# Contacts between a nanobody and a carboxypeptidase-like regulatory domain-containing protein from Hymenobacter

## The covered surface

The surface covered by the binder combined the faces of several β-strands, one side of a helix and the loops around them. The target was the carboxypeptidase-like regulatory domain-containing protein from Hymenobacter, and the binder was a nanobody of 118 residues. Both chains are numbered sequentially.

Target sequence: MSPSMSQMNTFLLLLALVLSLGTAHGQPTRILTGRLLDDRLEVVPRANIYARDTILIGTTDLEGYFKLDVPVTTTTLHFTAIGYEVTTLKLSRECVNLEVLLLLASTHDFMSVRRVNRQEFKRFKHLPQLYQQAYEKGLFKSRAPCASPFFTNWVPRPANR

Starting binder sequence: EVQLVESGGGLVQPGGSLRLSCAASDYNFNIYIAGWYRQAPGKGREFVAAIKFPDRTLYADSVKGRFTISRDNSKNTVYLQMNSLRAEDTAVYYCAAPPPGSTTFDYWGQGTQVTVSS

The predicted pose of the binder on its target:
Amino acid sequence: MSPSMSQMNTFLLLLALVLSLGTAHGQPTRILTGRLLDDRLEVVPRANIYARDTILIGTTDLEGYFKLDVPVTTTTLHFTAIGYEVTTLKLSRECVNLEVLLLLASTHDFMSVRRVNRQEFKRFKHLPQLYQQAYEKGLFKSRAPCASPFFTNWVPRPANR
Amino acid sequence: EVQLVESGGGLVQPGGSLRLSCAASDYNFNIYIAGWYRQAPGKGREFVAAIKFPDRTLYADSVKGRFTISRDNSKNTVYLQMNSLRAEDTAVYYCAAPPPGSTTFDYWGQGTQVTVSS
Repeated sequence: MSPSMSQMNTFLLLLALVLSLGTAHGQPTRILTGRLLDDRLEVVPRANIYARDTILIGTTDLEGYFKLDVPVTTTTLHFTAIGYEVTTLKLSRECVNLEVLLLLASTHDFMSVRRVNRQEFKRFKHLPQLYQQAYEKGLFKSRAPCASPFFTNWVPRPANR
Repeated sequence: EVQLVESGGGLVQPGGSLRLSCAASDYNFNIYIAGWYRQAPGKGREFVAAIKFPDRTLYADSVKGRFTISRDNSKNTVYLQMNSLRAEDTAVYYCAAPPPGSTTFDYWGQGTQVTVSS
């Protein structure tokens, strides 16, 4: 039985479909795991984890743990919870266990802008001591994070240089 | 590409009110910082107000109690409610934001004119 032109077109369409599905499933991803604590070393449950701008990719559990499956091209994560400042991490390819601290948010109603930035930078500079304490208490597995958090001023200097 | 678009400027009498809006594309006001700056004729740009997650705000002393910064996450829009306007509030108002992890405000809108005259 010789295949008809219609049968050959159907076979080619099915073959193209199979190839398209195969390529779509080939995008490389990686697993990131970790734990989120606050600056009192208490767990932060049900925190939201974003990639890029607004893409929610996970949450923390009741003990502050998370597991994320992300494209290998993911470079930045944001950790958010009500009552806390956002912590933003820059990822590296080698860093797969993310141990993260959130800082409690504070009010600034009676402080100058310079004093606000200085107070927040001082808290950021205290992070290494908090990581050491979390490690000593068995809450974190490492003394220092493998993914570096950013510090951002409330009122950065103008881009005038 | 990040774009910030201001609107809501105009002419108003002293004691009046205006509400400025800044809509963003490719920048998430919900989890980043945004600010308002202004520039009066013959003067440099000055800070007015900033907002960051979860809704923490900071104001210049000259506008505290009169201006309120806020945001609408569903519209990715930041607002500046300006009440009890004075002649010295006359300026071009700019929406601005830094890239995440930057100490500079590299993203700026085109500005919206606010004129307060008797």

On the target, the strands contributed Y50, T54, H78 and T80, and the helix contributed V113, V116 and E120. Loop residues E85, V86, F150 and W154 lay between and beside them. The surface therefore offered nonpolar patches next to acidic groups. In the starting model, binder residue L58 packed on the target's V113, V116 and W154, while binder residues K52 and R56 formed salt bridges with its acids. All structures, and all judgments of whether a mutation improved, impaired or preserved binding, were computed, not measured. Each variant was compared with the parent sequence, meaning the best design up to that point.

## CDR1 position 32 and the CDR3 tip

The first variant carried Y32S+G101L, in CDR1 and CDR3. Its predicted binding was on par with that of the parent sequence, which was retained. Y32 had packed on and hydrogen-bonded to the target's H78, whereas S32 made no lasting contact. G101 had only grazed the target's F150, whereas L101 packed on T76, K90 and F150. The salt bridge from binder R56 to the target's E120 was also lost. The new nonpolar contacts of leucine may have offset these losses.

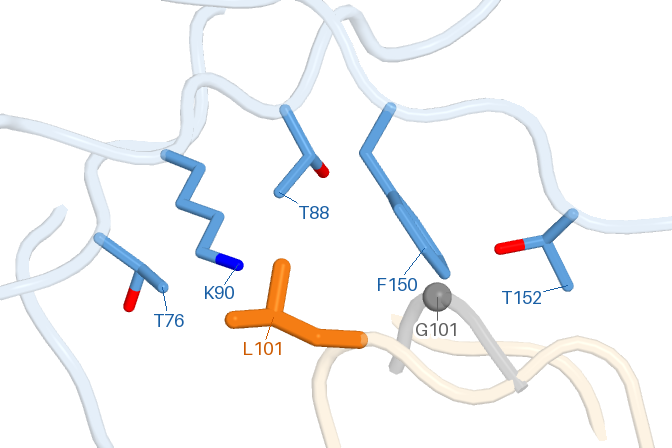
Close-up of G101L with target residues T76, T88, K90, F150 and T152; the old side chain is gray, the new one orange and the target's residues blue. In every panel, a dashed line is a polar contact in that particular model; a bond that most other predictions lack is treated as absent in the text.

## The V113–V116–W154 patch and the end of CDR3

In the L58Q+F105Y variant, which altered CDR2 and the end of CDR3, the modelled interaction with the target was strengthened, and this sequence became the new parent. The contacts did not explain the gain. Q58 packed on the target's V113, V116 and W154, as L58 had, and Y105 stayed against P156, as F105 had. Binder R56 even lost its hydrogen bond to the target's H108. The two mutations were not separated, so neither can be credited alone.

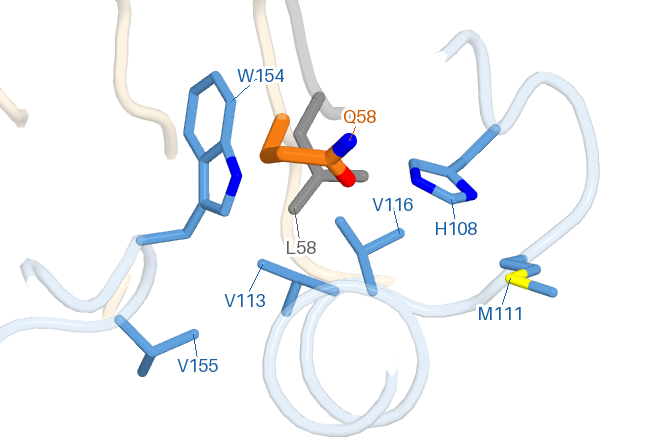
Close-up of L58Q with target residues H108, M111, V113, V116, W154 and V155.

## The CDR3 segment near F150

Introduced into the parent sequence, G101S+S102Y, two neighboring mutations in CDR3, produced a predicted loss in binding, and the parent was retained. G101 had lightly touched the target's T76, H78, T88 and F150, but S101 held no stable contact. S102 had brushed F150, and Y102 made only marginal contact with F151 and T152. Elsewhere, binder K52 lost its salt bridge with the target's E85, and R56 lost its hydrogen bond to the backbone of S106. The larger aromatic side chain apparently found no firm partner to compensate.

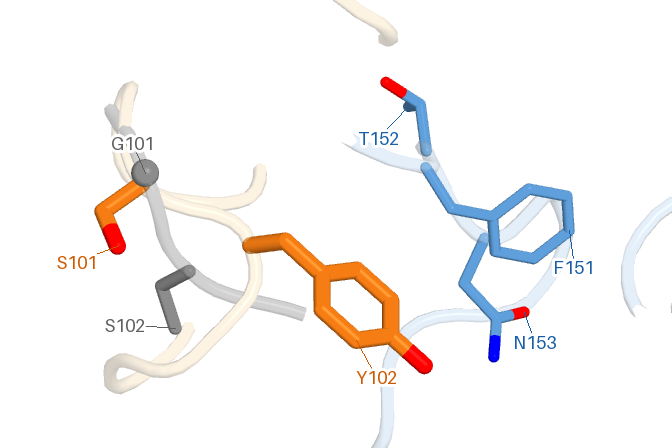
Close-up of S102Y and G101S, with the old binder laid onto the new pose and target residues F151, T152 and N153 drawn.

The binder carrying S102P+Y105S, again in CDR3, was predicted to underperform the parent sequence, which remained in place. P102 packed on the target's F150, which S102 had merely brushed. Y105 had packed on P156, whereas S105 only grazed R157. Binder D106 now packed on both P156 and R157, but K64 lost its hydrogen bond to the backbone of the target's M111. Serine was probably too small to replace the tyrosine contact.

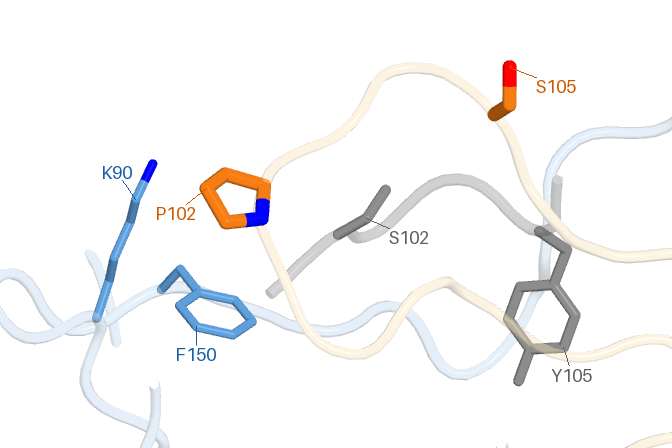
Close-up of Y105S and S102P, with the old binder laid onto the new pose and target residues K90 and F150 drawn.

## The charged and nonpolar sides of CDR2

Following K52R+Q58L, both in CDR2, the binder was predicted to bind the target more weakly, and the parent was retained. R52 preserved the salt bridges of K52 with the target's E85 and E120 and its packing on W154, and it added a hydrogen bond to the backbone of T152. L58 kept contact with V113 and W154 but lost V116, and binder K64 lost its hydrogen bond to the backbone of M111. These modest changes did not clearly account for the result.

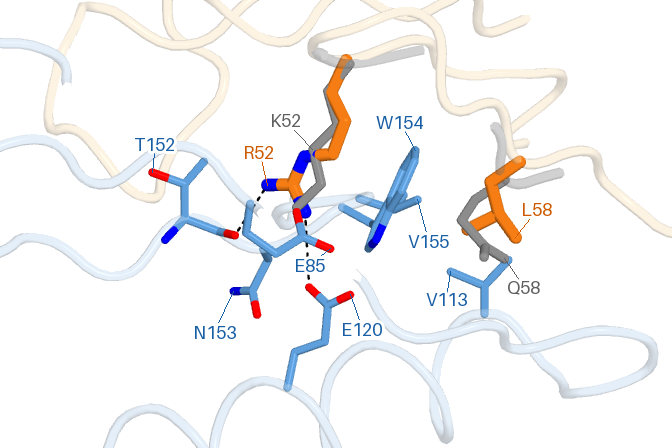
Close-up of K52R and Q58L with target residues E85, V113, E120, T152, N153, W154 and V155.

The Q58V+P98R change, in CDR2 and CDR3, seemed to help the predicted binding, and the variant became the new parent. V58 packed on the target's V113, V116 and W154, as Q58 had. P98 had made no stable contact, whereas R98 hydrogen-bonded to the backbone of N153 and W154. The pose shifted: binder N28 gained a hydrogen bond to the backbone of T54, and P54 packed on G83 and A105. In exchange, I31 and Y32 left H78, and I33 left W154. The new polar contacts of R98 may have contributed to the gain.

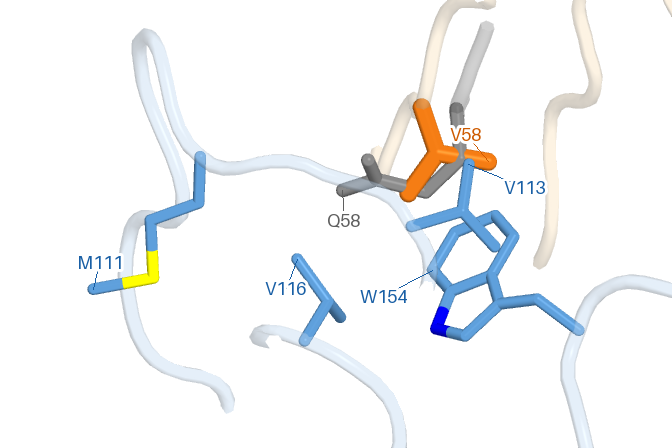
Close-up of Q58V with target residues M111, V113, V116 and W154.

## Aromatic contacts at T54 and V86

Predicted binding after Y32E+F53R, in CDR1 and CDR2, was far worse than that of the parent sequence, which was retained. In the parent, Y32 packed on the target's T54, and F53 packed on T80, A81 and V86. The model gave no reliable placement for the variant, so the contacts of E32 and R53 could not be read. A plausible reason is that both mutations put a charge where an aromatic ring had packed.

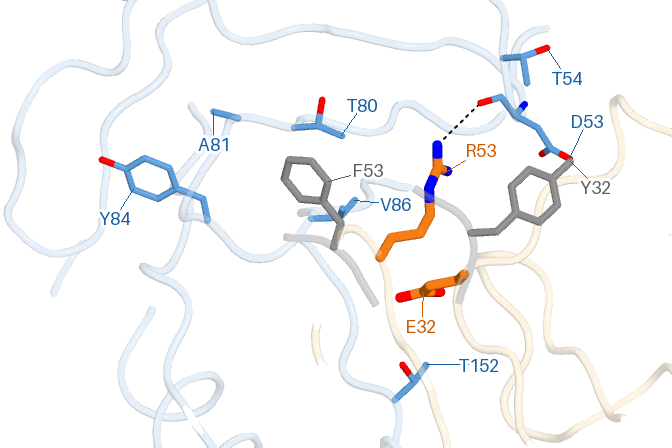
Close-up of F53R and Y32E with target residues D53, T54, T80, A81, Y84, V86 and T152.

## The acidic pair E85 and E120

In the K52M+V58Y variant, both mutations lying in CDR2, the modelled interaction with the target was greatly weakened, and the parent was kept. K52 had formed salt bridges with the target's E85 and E120; M52 retained only the packing on W154. Y58 still packed on V116 and W154 but lost V113. Binder P54 also left G83, and Y105 lost a hydrogen bond to the backbone of W154. Uncharged methionine could not replace the salt bridges, which probably contributed to the loss.

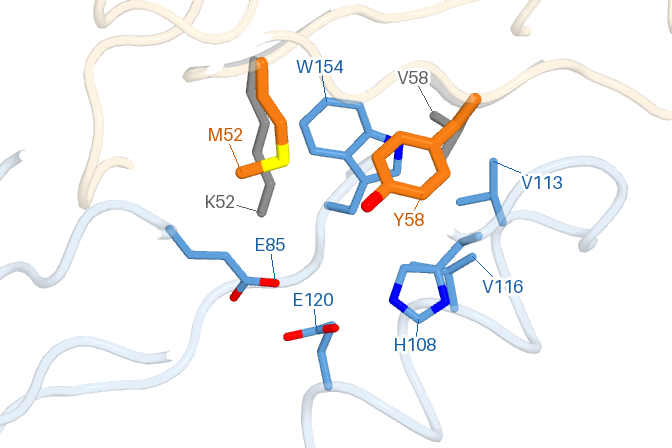
Close-up of V58Y and K52M with target residues E85, H108, V113, V116, E120 and W154.

Introduced into the parent sequence, R56K+G101S, in CDR2 and CDR3, produced a predicted gain in binding and became the new parent. K56 kept the salt bridges of R56 with the target's E85 and E120 and its hydrogen bond to H108. It gave up the hydrogen bond to the backbone of S106 and lay near the like-charged R123. G101 had only grazed the target, whereas S101 hydrogen-bonded to D53 and, through its own backbone, to K90. Binder P54 added packing on Y84 and R98 a hydrogen bond to T152, while K52 lost its salt bridge with E85. The polar side chain of serine, absent in glycine, may have helped by reaching D53.

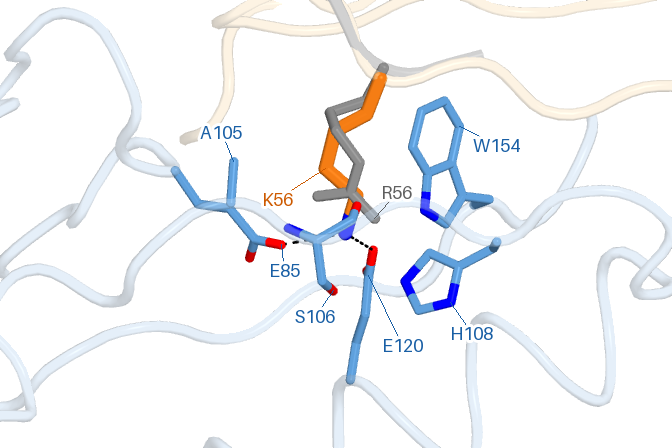
Close-up of R56K with target residues E85, A105, S106, H108, E120 and W154.

## CDR1 against Y50, T54 and H78

The binder carrying I31G+T103V, in CDR1 and CDR3, was predicted to underperform the parent sequence by a wide margin, and the parent was retained. I31 had packed on the target's Y50 and H78; G31 only grazed T54. T103 had lightly touched F150 and T152, and V103 made slight contact with P156 instead. The pose shifted, and binder N28 and Y32 both lost T54, although I33 gained packing on T152 and F53 on Y50 and T54. Glycine, having no side chain, probably left the isoleucine contacts unfilled.

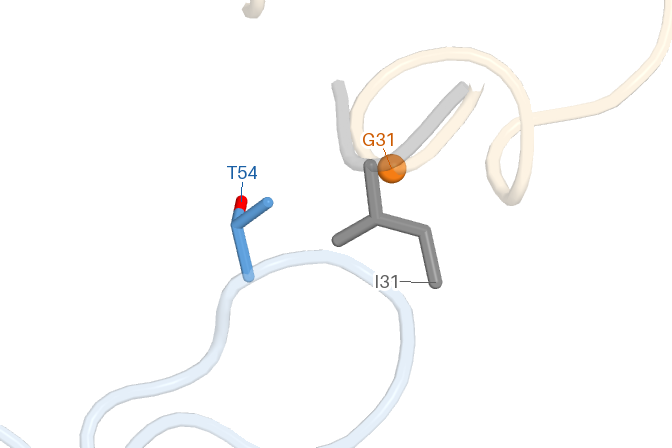
Close-up of I31G, with the old binder laid onto the new pose and target residue T54 drawn.

Following N28F+Y105R, in CDR1 and CDR3, the binder was predicted to bind the target far more weakly, and the parent stayed in place. N28 had packed on the target's T54 and hydrogen-bonded to its backbone, whereas F28 had no stable contact. Y105 had barely reached P156, and R105 did not hold it. Binder I31 lost Y50, Y32 moved from T54 to D53, and R98 exchanged its hydrogen bond to T152 for one to the backbone of V155. K52 regained its salt bridge with E85. The nonpolar side chain of phenylalanine could not replace the asparagine hydrogen bond, a likely part of the loss.

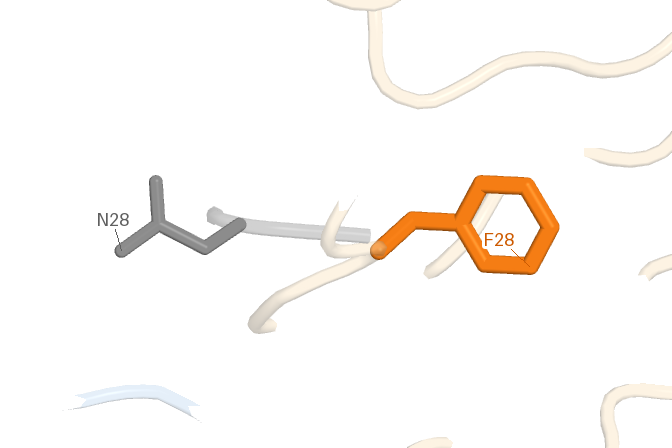
Close-up of N28F, with the old binder laid onto the new pose and no target residue close enough to be drawn.

The Y32R+I33V change, within CDR1, seemed to hurt the predicted binding severely, and the parent was retained. R32 kept the packing of Y32 on the target's T54 and added packing and a salt bridge with D53. V33 lost the slight contacts of I33 with T152 and W154. Binder S101 lost its hydrogen bond to D53 but packed on F150, and P100 gained a backbone hydrogen bond to T152. The hydrogen bonds from N28 to the backbone of T54 and from R98 to T152 disappeared. The new salt bridge apparently did not repay these losses.

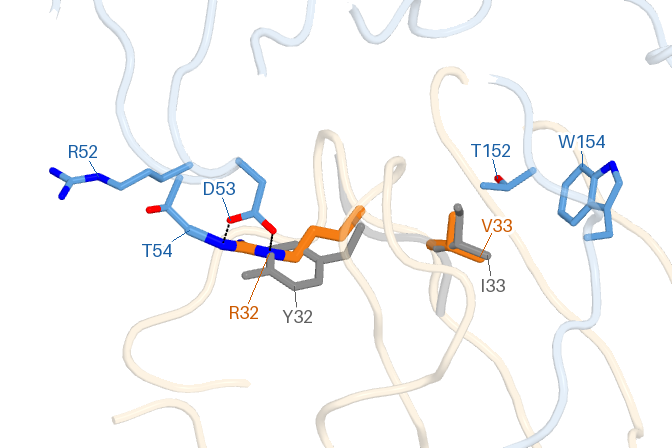
Close-up of Y32R and I33V with target residues R52, D53, T54, T152 and W154.

## Polar anchors in CDR2, CDR1 and CDR3

Predicted binding after K52I+S101L, in CDR2 and CDR3, was far worse than that of the parent sequence, which was retained. K52 had held a salt bridge with the target's E120 and packed on W154, while S101 had hydrogen-bonded to D53 and, through its backbone, to K90. No trustworthy pose emerged for the variant. Neither nonpolar replacement could reproduce the side-chain polar contacts, which may explain the loss.

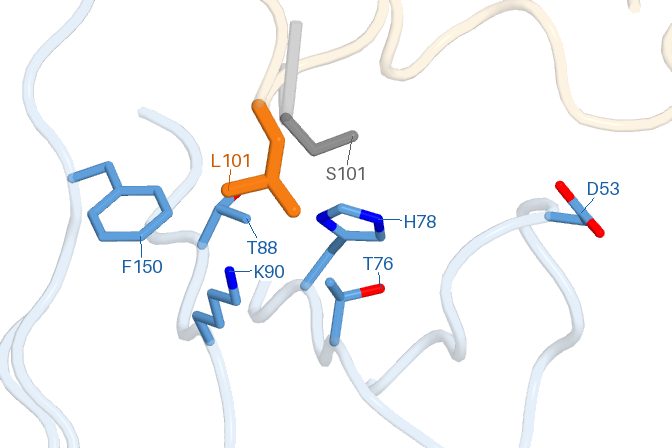
Close-up of S101L with target residues D53, T76, H78, T88, K90 and F150.

In the Y32K+I33M variant, with both mutations in CDR1, the modelled interaction with the target was greatly weakened, and the parent was retained. Y32 had packed on the target's T54, and I33 had touched T152 and W154 only lightly. The placement of K32 and M33 was too uncertain to interpret. Replacing an aromatic ring with a charged, flexible chain at position 32 may have been unfavorable.

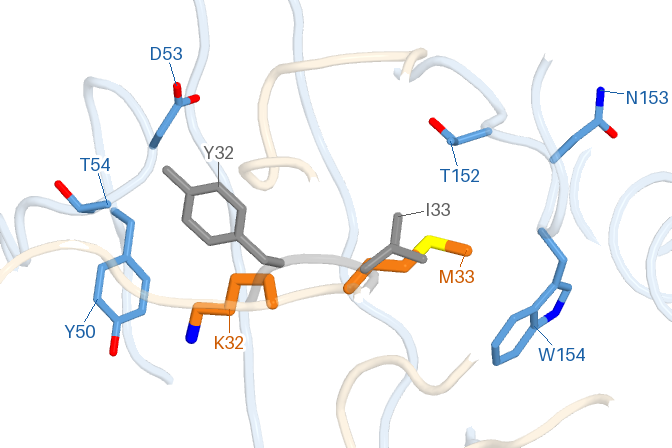
Close-up of Y32K and I33M with target residues Y50, D53, T54, T152, N153 and W154.

Introduced into the parent sequence, R98E+S102I, both in CDR3, produced a large predicted loss in binding, and the parent was retained. R98 had hydrogen-bonded to the target's T152 and to the backbone of N153, while S102 had only brushed F150 and T152. The variant again lacked a dependable pose. Glutamate reversed the charge at position 98 and probably could not reproduce the arginine contacts.

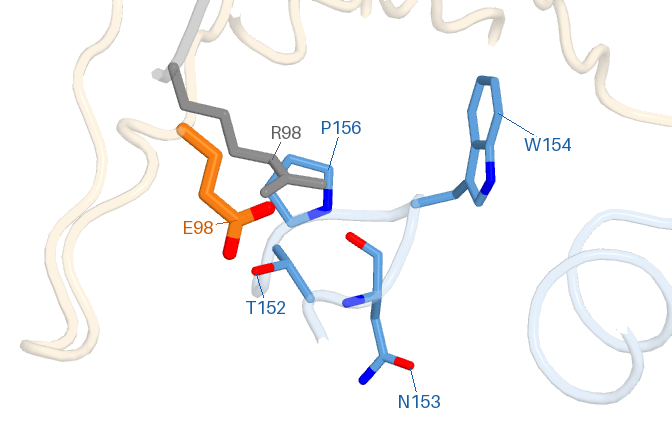
Close-up of R98E with target residues T152, N153, W154 and P156.

## The final interface

The best design was the R56K+G101S variant, which also carried the earlier L58V, P98R and F105Y differences from the start. It was predicted to bind far better than the starting sequence, with a confidently modelled interface.

Final binder sequence: EVQLVESGGGLVQPGGSLRLSCAASDYNFNIYIAGWYRQAPGKGREFVAAIKFPDKTVYADSVKGRFTISRDNSKNTVYLQMNSLRAEDTAVYYCAARPPSSTTYDYWGQGTQVTVSS

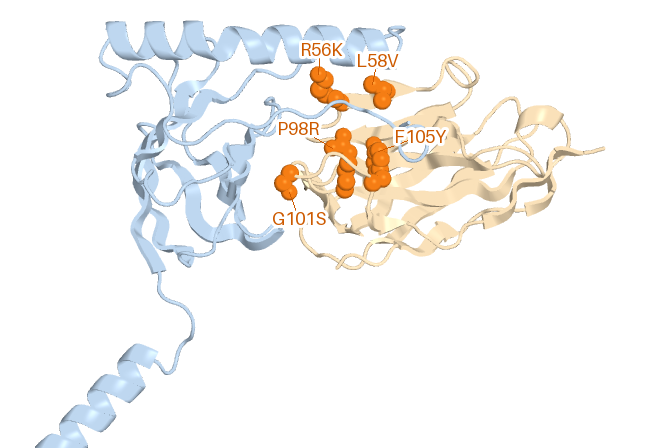
The whole final complex, with the target in pale blue, the binder in pale orange and the side chains that differ from the start as orange spheres.

## What this target wants from a binder

The predictions favored a binder that matched the target's nonpolar patches and its acidic groups separately. Because every variant carried two mutations, each lesson below remains provisional.

In CDR2, a positive charge at positions 52 and 56 suited the target's E85 and E120. Lysine served at both, and uncharged replacements at 52 accompanied large losses. F53 suited T80, A81 and V86. At position 58, valine packed well on V113, V116 and W154, but glutamine also appeared in an improved variant, so the preference was not strict.

In CDR1, the predictions favored N28 at T54, I31 against Y50 and H78, and an aromatic residue at 32. Charged replacements at 32 always accompanied large losses, although serine was tolerated in the starting context.

In CDR3, arginine at 98 suited T152 and the backbone of N153, and an acid there is best avoided. Serine at 101 suited D53 in the final pose, but its value depended on context, since it made no stable contact when paired with S102Y. Position 102 offered little to build on: tyrosine, proline and isoleucine all appeared in weaker predicted binders.